Researcher: A methionine on one of the target's strands lies where the first and last helices of our minibinder both reach it. The target is an EVE domain-containing protein from an Acidimicrobiales bacterium.

Target sequence: MSDELTVEEYYARVLITATTGGFMSGWTLGTNYRQMGAGDEVFVHRHGGFGGIVAHGFAVCDPYPGDDDGIEVDEASNDSWWIQVAWSLCKPLEVRLRPEQLAEIAPVTFGAPIRASGHRVDAEEADALRHAFYD

Starting binder, 92 residues: MSEKKKERAKGLREYIKKYGPIISKRRKRLGALVRGKEKILKAIAKKLPKSRREGLEIMIEVFSEEELKKIIKIAEKLQKEPEEEIEELLKL

Modelled complex:
């Protein structure tokens, strides 16, 4: 996730998506993993001082447990669910969609703080976010 | 377990089929950046849509030449790793 990335690592992603149009990487999901599937749009929402939406992509598979390669903990532990995401655009933090913009663009989704990854956005607000992110 | 890996591989094959040609064509731009040619980077930025151009323009403004070379090197590694992983998964 973003708090594991150095500035250089994040801006490498900015460079790749700007010049090539995408790269693929894994993404961990929380308790909302059942609401996501292949083809779904993914927005990365940061919290804190540089809060807002910084990245956009598409899931290329359904969620799978992180221990799929035989290191099984148990199914009751949903802490390590993953998807593979084809990232389309990662923005410099300077031009991210800021929290005040998000409340205007998608008031149902961003009218209250979002605490968990994988929070579902309805299609109309997702469309508005996409248009704003790429504008 | 084996079925979960096959389903991931199916998704990844569809991704490669859809986006692989686009990614391959655009790798030449990244290769030019890896060679540290800032002037070429600016020329590439002028040809991009605004949303993508802003990323390159801000990076040129904010980072030193040495920092840009480091970022470009990391970006090149990131592209190789997903390709290698995809190729391995597709051999299922």
């Amino acid at each position: 996730m973003s708090d594991e990335l150095t500035v250089e690592e994040y801006y490498a992603r900015v460079l790749i998506t700007a010049t090539t149009g995408g790269f693929m990487s894994g993404w961990t999901l929380g308790t909302n993993y059942r609401q996501m599937g292949a083809g779904d749009e993914v927005f990365v929402h940061r919290h804190g001082g540089f809060g807002g939406i910084v990245a956009h992509g598409f899931a290329v598979c359904d969620p799978y447990p992180g221990d799929d390669d035989g290191i099984e903990v148990d199914e009751a532990s949903n802490d390590s669910w993953w998807i593979q995401v084809a990232w389309s655009l990662c923005k410099p933090l300077e031009v991210r969609l800021r929290p005040e913009q998000l409340a205007e663009i998608a008031p149902v989704t961003f009218g209250a703080p979002i605490r968990a990854s994988g929070h579902r956005v309805d299609a109309e607000e997702a469309d508005a976010l996409r248009h704003a992110f790429y504008d | 377990m084996s079925e979960k890996k096959k389903e991931r591989a199916k998704g990844l094959r569809e991704y490669i089929k859809k986006y692989g040609p686009i990614i391959s064509k655009r790798r030449k731009r990244l290769g030019a950046l890896v060679r540290g040619k800032e002037k070429i980077l600016k020329a590439i930025a002028k040809k991009l849509p605004k949303s993508r151009r802003e990323g390159l323009e801000i990076m040129i403004e904010v980072f030193s030449e040495e920092e840009l070379k480091k970022i470009i090197k990391i970006a090149e590694k990131l592209q190789k790793e997903p390709e290698e992983e995809i190729e391995e998964l597709l051999k299922l």

Modeller: That is the target's M24, and the site also takes in a helix running through Y11, A12, L15 and I16. Every structure and binding outcome here is computed, not measured. Each mutant is compared with the incumbent, the best design so far.

Researcher: Is predicted binding worse or better with K to L at position 5, Y to F at position 15 and A to R at position 75?

Modeller: Worse. In the starting binder, K5 forms a salt bridge with target D69, Y15 rests on target M24, V60 and A86, and A75 faces target A12 and I16. The mutant cannot be placed reliably, and this comparison cannot apportion the blame.

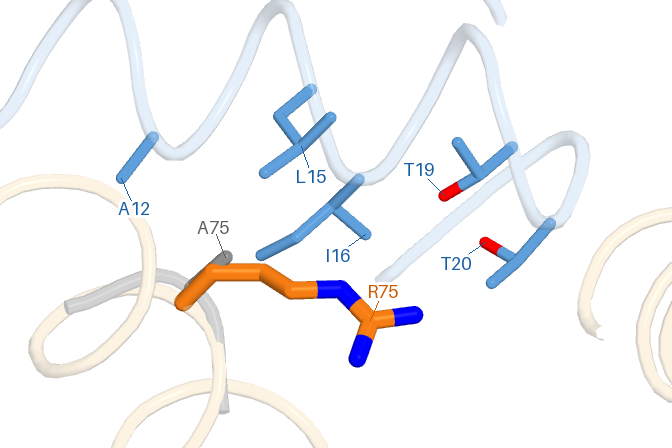
A to R at binder position 75 near target A12, L15 and I16, with the old side chain gray, the new one orange and target residues blue. Only one of the repeated predictions is pictured each time, with dashes for its possible hydrogen bonds; some don't hold up in repeat predictions, and the text doesn't count them.

Researcher: How would K to E at position 70 change engagement with the target?

Modeller: It leaves predicted engagement about unchanged. Either side chain, on binder helix 3, lies against target E8, so charge seems to matter little here.

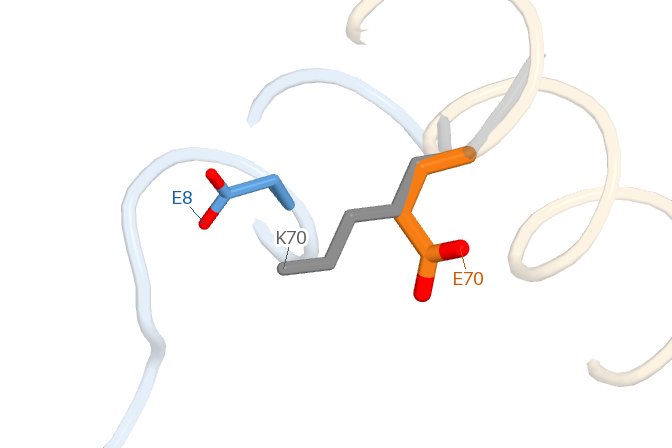
K to E at binder position 70, beside target E8.

Researcher: Would A to R at position 75, by itself, make the binder worse or better?

Modeller: Worse in the prediction, with no dependable pose. Alanine sits against target A12 and I16, and a long, charged arginine probably cannot fit that nonpolar spot. This mutation alone could account for the first mutant's decline.

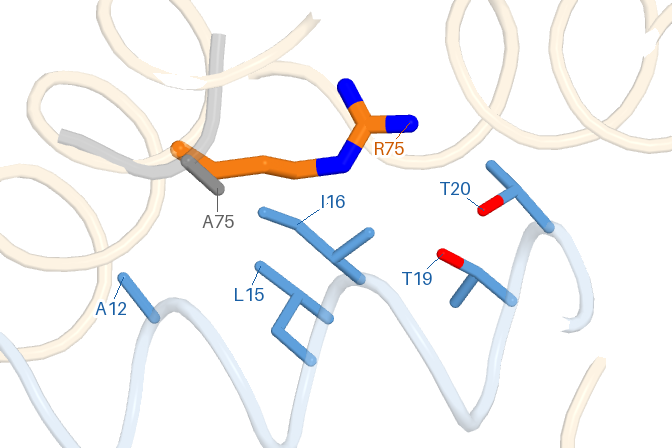
A to R at binder position 75, near target A12, L15, I16 and T19.

Researcher: Would R to L at position 52 tighten or loosen the modelled grip?

Modeller: Loosen it. R52, on binder helix 2, touches target A18 and hydrogen bonds to the backbones of T17 and S88 and to the S88 side chain. Leucine's side chain cannot make such bonds, which may be why the mutant's placement becomes uncertain.

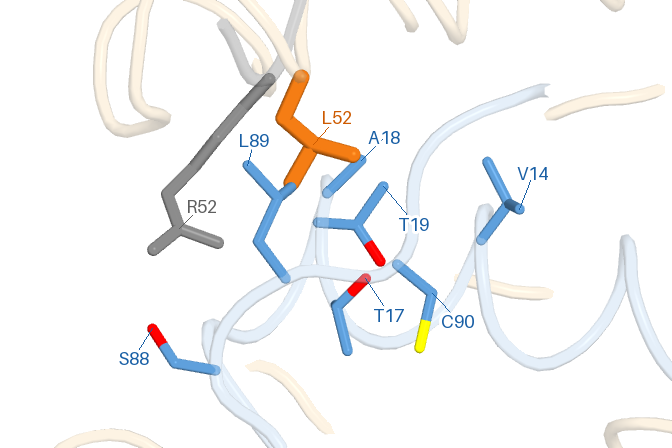
R to L at binder position 52, laid onto the earlier design's pose, near target T17, A18 and S88.

Researcher: Is predicted binding lower or higher after M to L at position 1, S to A at position 51 and L to F at position 78?

Modeller: Essentially the same. The binder's first residue lets go of target D68 and G70, A51 still meets target Y134, and F78 keeps target I16 but loses R13. Other contacts come and go, perhaps cancelling out.

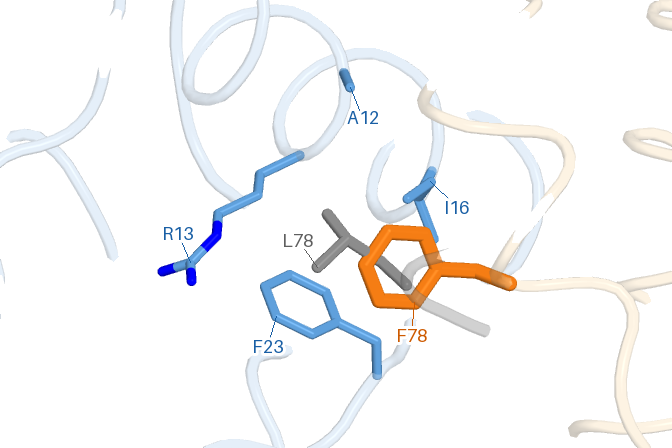
L to F at binder position 78, near target R13, I16 and F23.

Researcher: Does A to I at position 75, with Q to W at position 79 and I to L at position 86, improve on the incumbent?

Modeller: No, predicted binding declines, and the pose is unreliable. Binder A75 and Q79 both meet target I16, while I86 meets target M24. Two bulkier side chains may crowd the target's helix, though no mutation is tested separately.

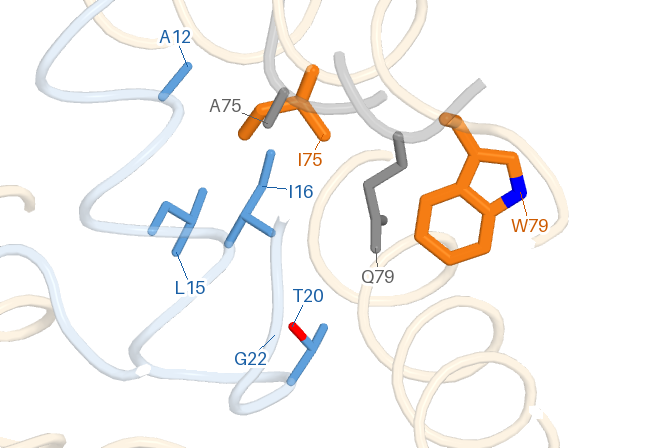
A to I at binder position 75 and Q to W at position 79, near target A12, L15 and I16.

Researcher: Is binding worse or better with Q to L at position 79?

Modeller: Neither, by the prediction. Leucine leans on target I16 as glutamine does, so a more hydrophobic side chain brings no evident gain.

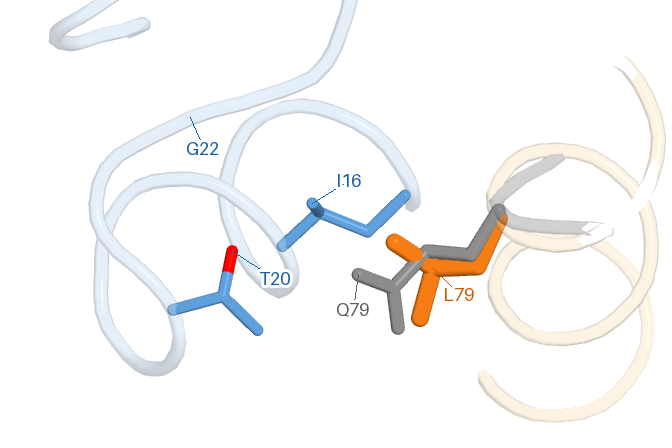
Q to L at binder position 79, near target I16, T20 and G22.

Researcher: How would G to A at position 55 change engagement?

Modeller: It greatly strengthens predicted engagement, and this mutant becomes the incumbent. Glycine, in binder helix 2, only grazes target V14 and P92, whereas alanine's methyl group settles against P92. It probably fills a small gap and steadies the helix. Nearby, binder K50 gains a salt bridge with target D135, and binder E54 reaches target V95.

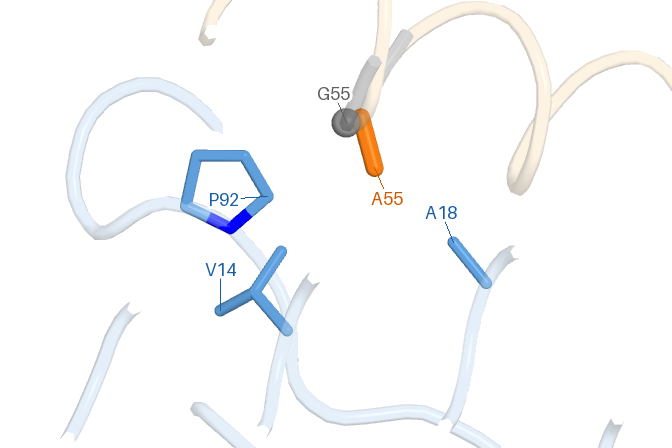
G to A at binder position 55, near target V14, A18 and P92.

Researcher: Would S to L at position 51, R to N at position 52 and L to T at position 56 make the binder worse or better?

Modeller: Better in the model, and all three carry forward. L51 keeps the contact with target Y134. N52 hydrogen bonds to the backbone of target A18, replacing arginine's bonds to T17 and S88. Leucine 56 covers target L15, A18 and T19, but threonine just brushes A18. The pose also shifts, moving binder Y15 from target V60 and A86 to L15 and T19, so the credit belongs to the set.

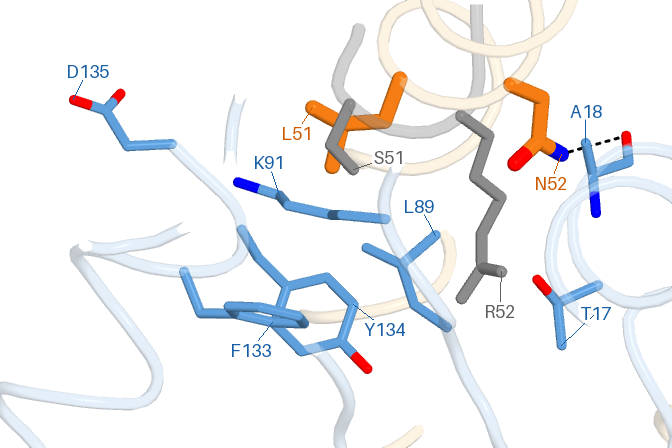
R to N at binder position 52 and S to L at position 51, near target T17, A18, L89 and Y134.

Researcher: Would P to E at position 82 tighten or loosen the grip?

Modeller: Tighten it, as predicted, giving a new incumbent. Proline, in binder helix 3, hardly reaches target M24. Glutamate lies along target F23 and M24 and hydrogen bonds to the M24 backbone. Its length and polar tip seem well suited to that strand.

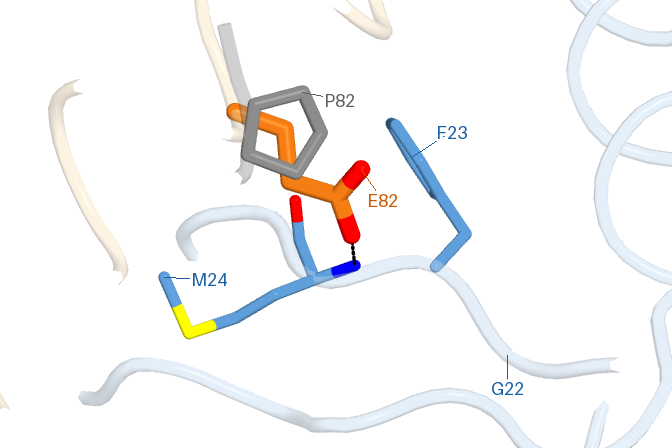
P to E at binder position 82, near target G22, F23 and M24.

Researcher: Is binding lower or higher after L to S at position 51?

Modeller: Much lower in the prediction. Leucine nestles against target L89 and Y134. Serine keeps Y134 and adds a hydrogen bond to its backbone, but loses L89. In this pose, hydrophobic coverage appears to be worth far more than that bond.

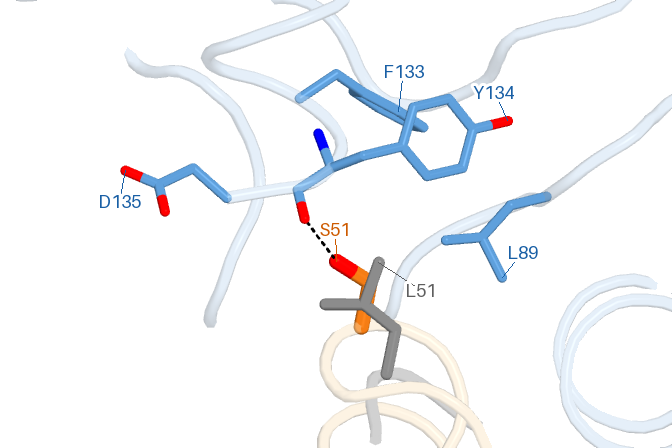
L to S at binder position 51, near target L89, F133 and Y134.

Researcher: Does L to R at position 33 improve on the incumbent?

Modeller: No, predicted binding is on a par. Both side chains, on binder helix 1, touch target V60, arginine presumably through its nonpolar stem. Binder L30 loses target G22 and F23 without apparent cost.

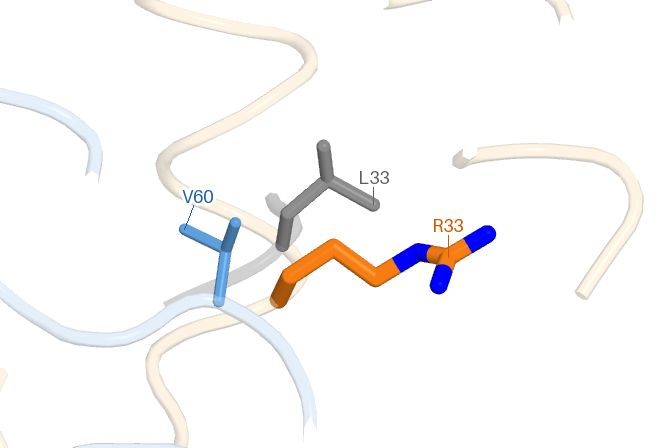
L to R at binder position 33, beside target V60.

Researcher: Is binding worse or better with L to A at position 30, L to K at position 33 and E to N at position 82?

Modeller: Far worse, the model suggests. Binder L30 spans target G22, F23, M24 and A86, and L33 meets target V60, but neither replacement holds a steady contact. N82 preserves glutamate's contacts and backbone hydrogen bond, so the losses on helix 1 are the likelier cause.

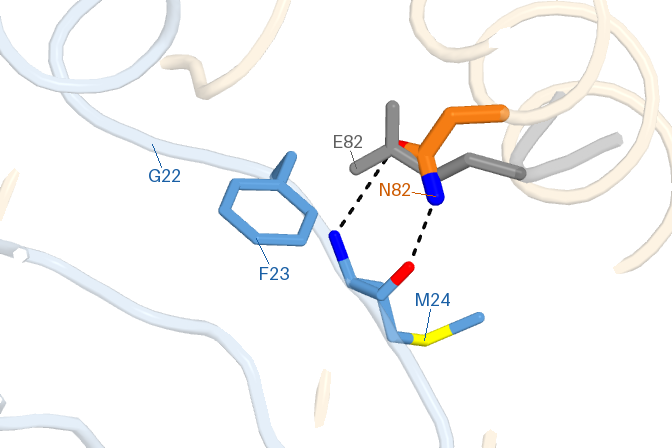
E to N at binder position 82, near target G22, F23 and M24.

Researcher: How would L to A at position 30, N to R at position 52 and F to L at position 63 change engagement?

Modeller: They weaken predicted engagement. A30 only skims target M24, and R52 moves the backbone hydrogen bond from target A18 to T17. In a binder loop, L63 loses the hold phenylalanine has on target V7 and Y11. Shrinking two hydrophobic side chains is a plausible cause, though the effects cannot be separated.

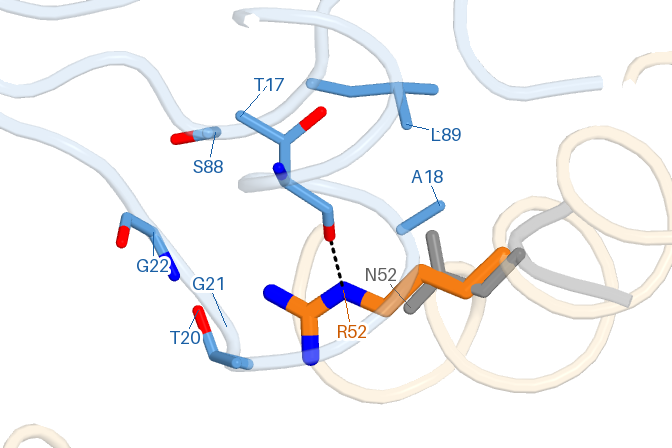
N to R at binder position 52, near target T17, A18 and S88.

Researcher: Would E to N at position 85 make the binder worse or better?

Modeller: Neither, in the prediction. Both side chains, on binder helix 3, stay at the fringe of target M24 and Q84, so little seems to be at stake.

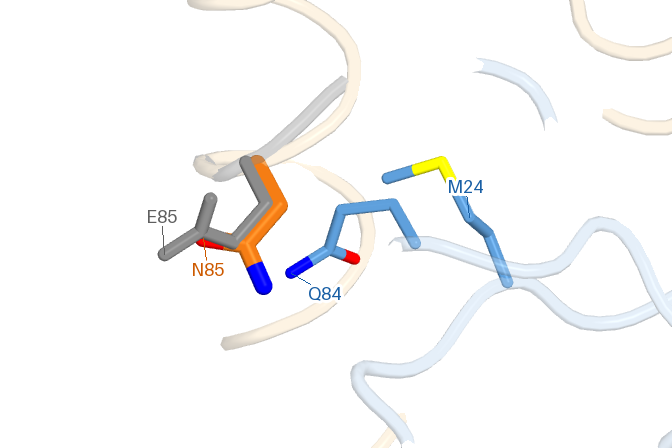
E to N at binder position 85, near target M24 and Q84.

Researcher: Would L to A at position 30, I to L at position 71 and E to K at position 82 tighten or loosen the grip?

Modeller: Loosen it greatly in the model, leaving no trustworthy pose. In the incumbent, I71 fits against target E8, Y11 and A12, while L30 and E82 share target F23 and M24. Altering both partners of that strand may be costly, but the mutation at 71 could contribute too.

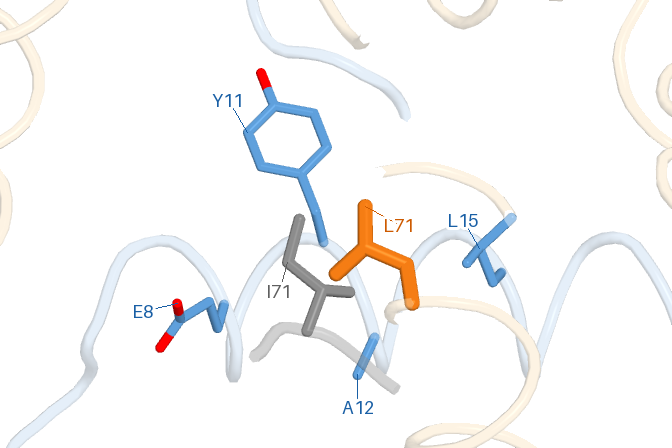
I to L at binder position 71, near target E8, Y11, A12 and L15.

Researcher: Which design is best overall?

Modeller: The one carrying L51, N52, A55, T56 and E82. It is predicted to bind far better than the starting binder, with a confidently modelled interface.

Final sequence: MSEKKKERAKGLREYIKKYGPIISKRRKRLGALVRGKEKILKAIAKKLPKLNREATEIMIEVFSEEELKKIIKIAEKLQKEEEEEIEELLKL

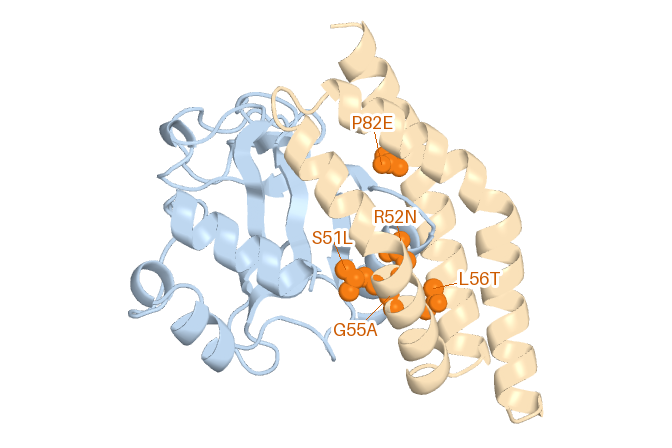
The final complex, with the target pale blue, the binder pale orange and side chains that differ from the start as orange spheres.

Researcher: What does this target want from a binder?

Modeller: The predictions favor close nonpolar contact with a few hydrogen bonds to the target's backbone. The clearest preferences are alanine at binder position 55 against target P92, leucine at 51 against target L89 and Y134, and glutamate at 82 along target F23 and M24. Position 52 seems to need a hydrogen-bonding side chain near target A18, and position 75 a small one facing target A12 and I16.

Binder L30, F63 and I71 look worth keeping for their hydrophobic contacts, although they change only alongside other mutations. Positions 33, 70, 79 and 85 each tolerate the single substitution tried. The predictions argue against arginine at 75, leucine at 52, serine at 51 in the final pose, and stripping hydrophobic bulk from around target M24.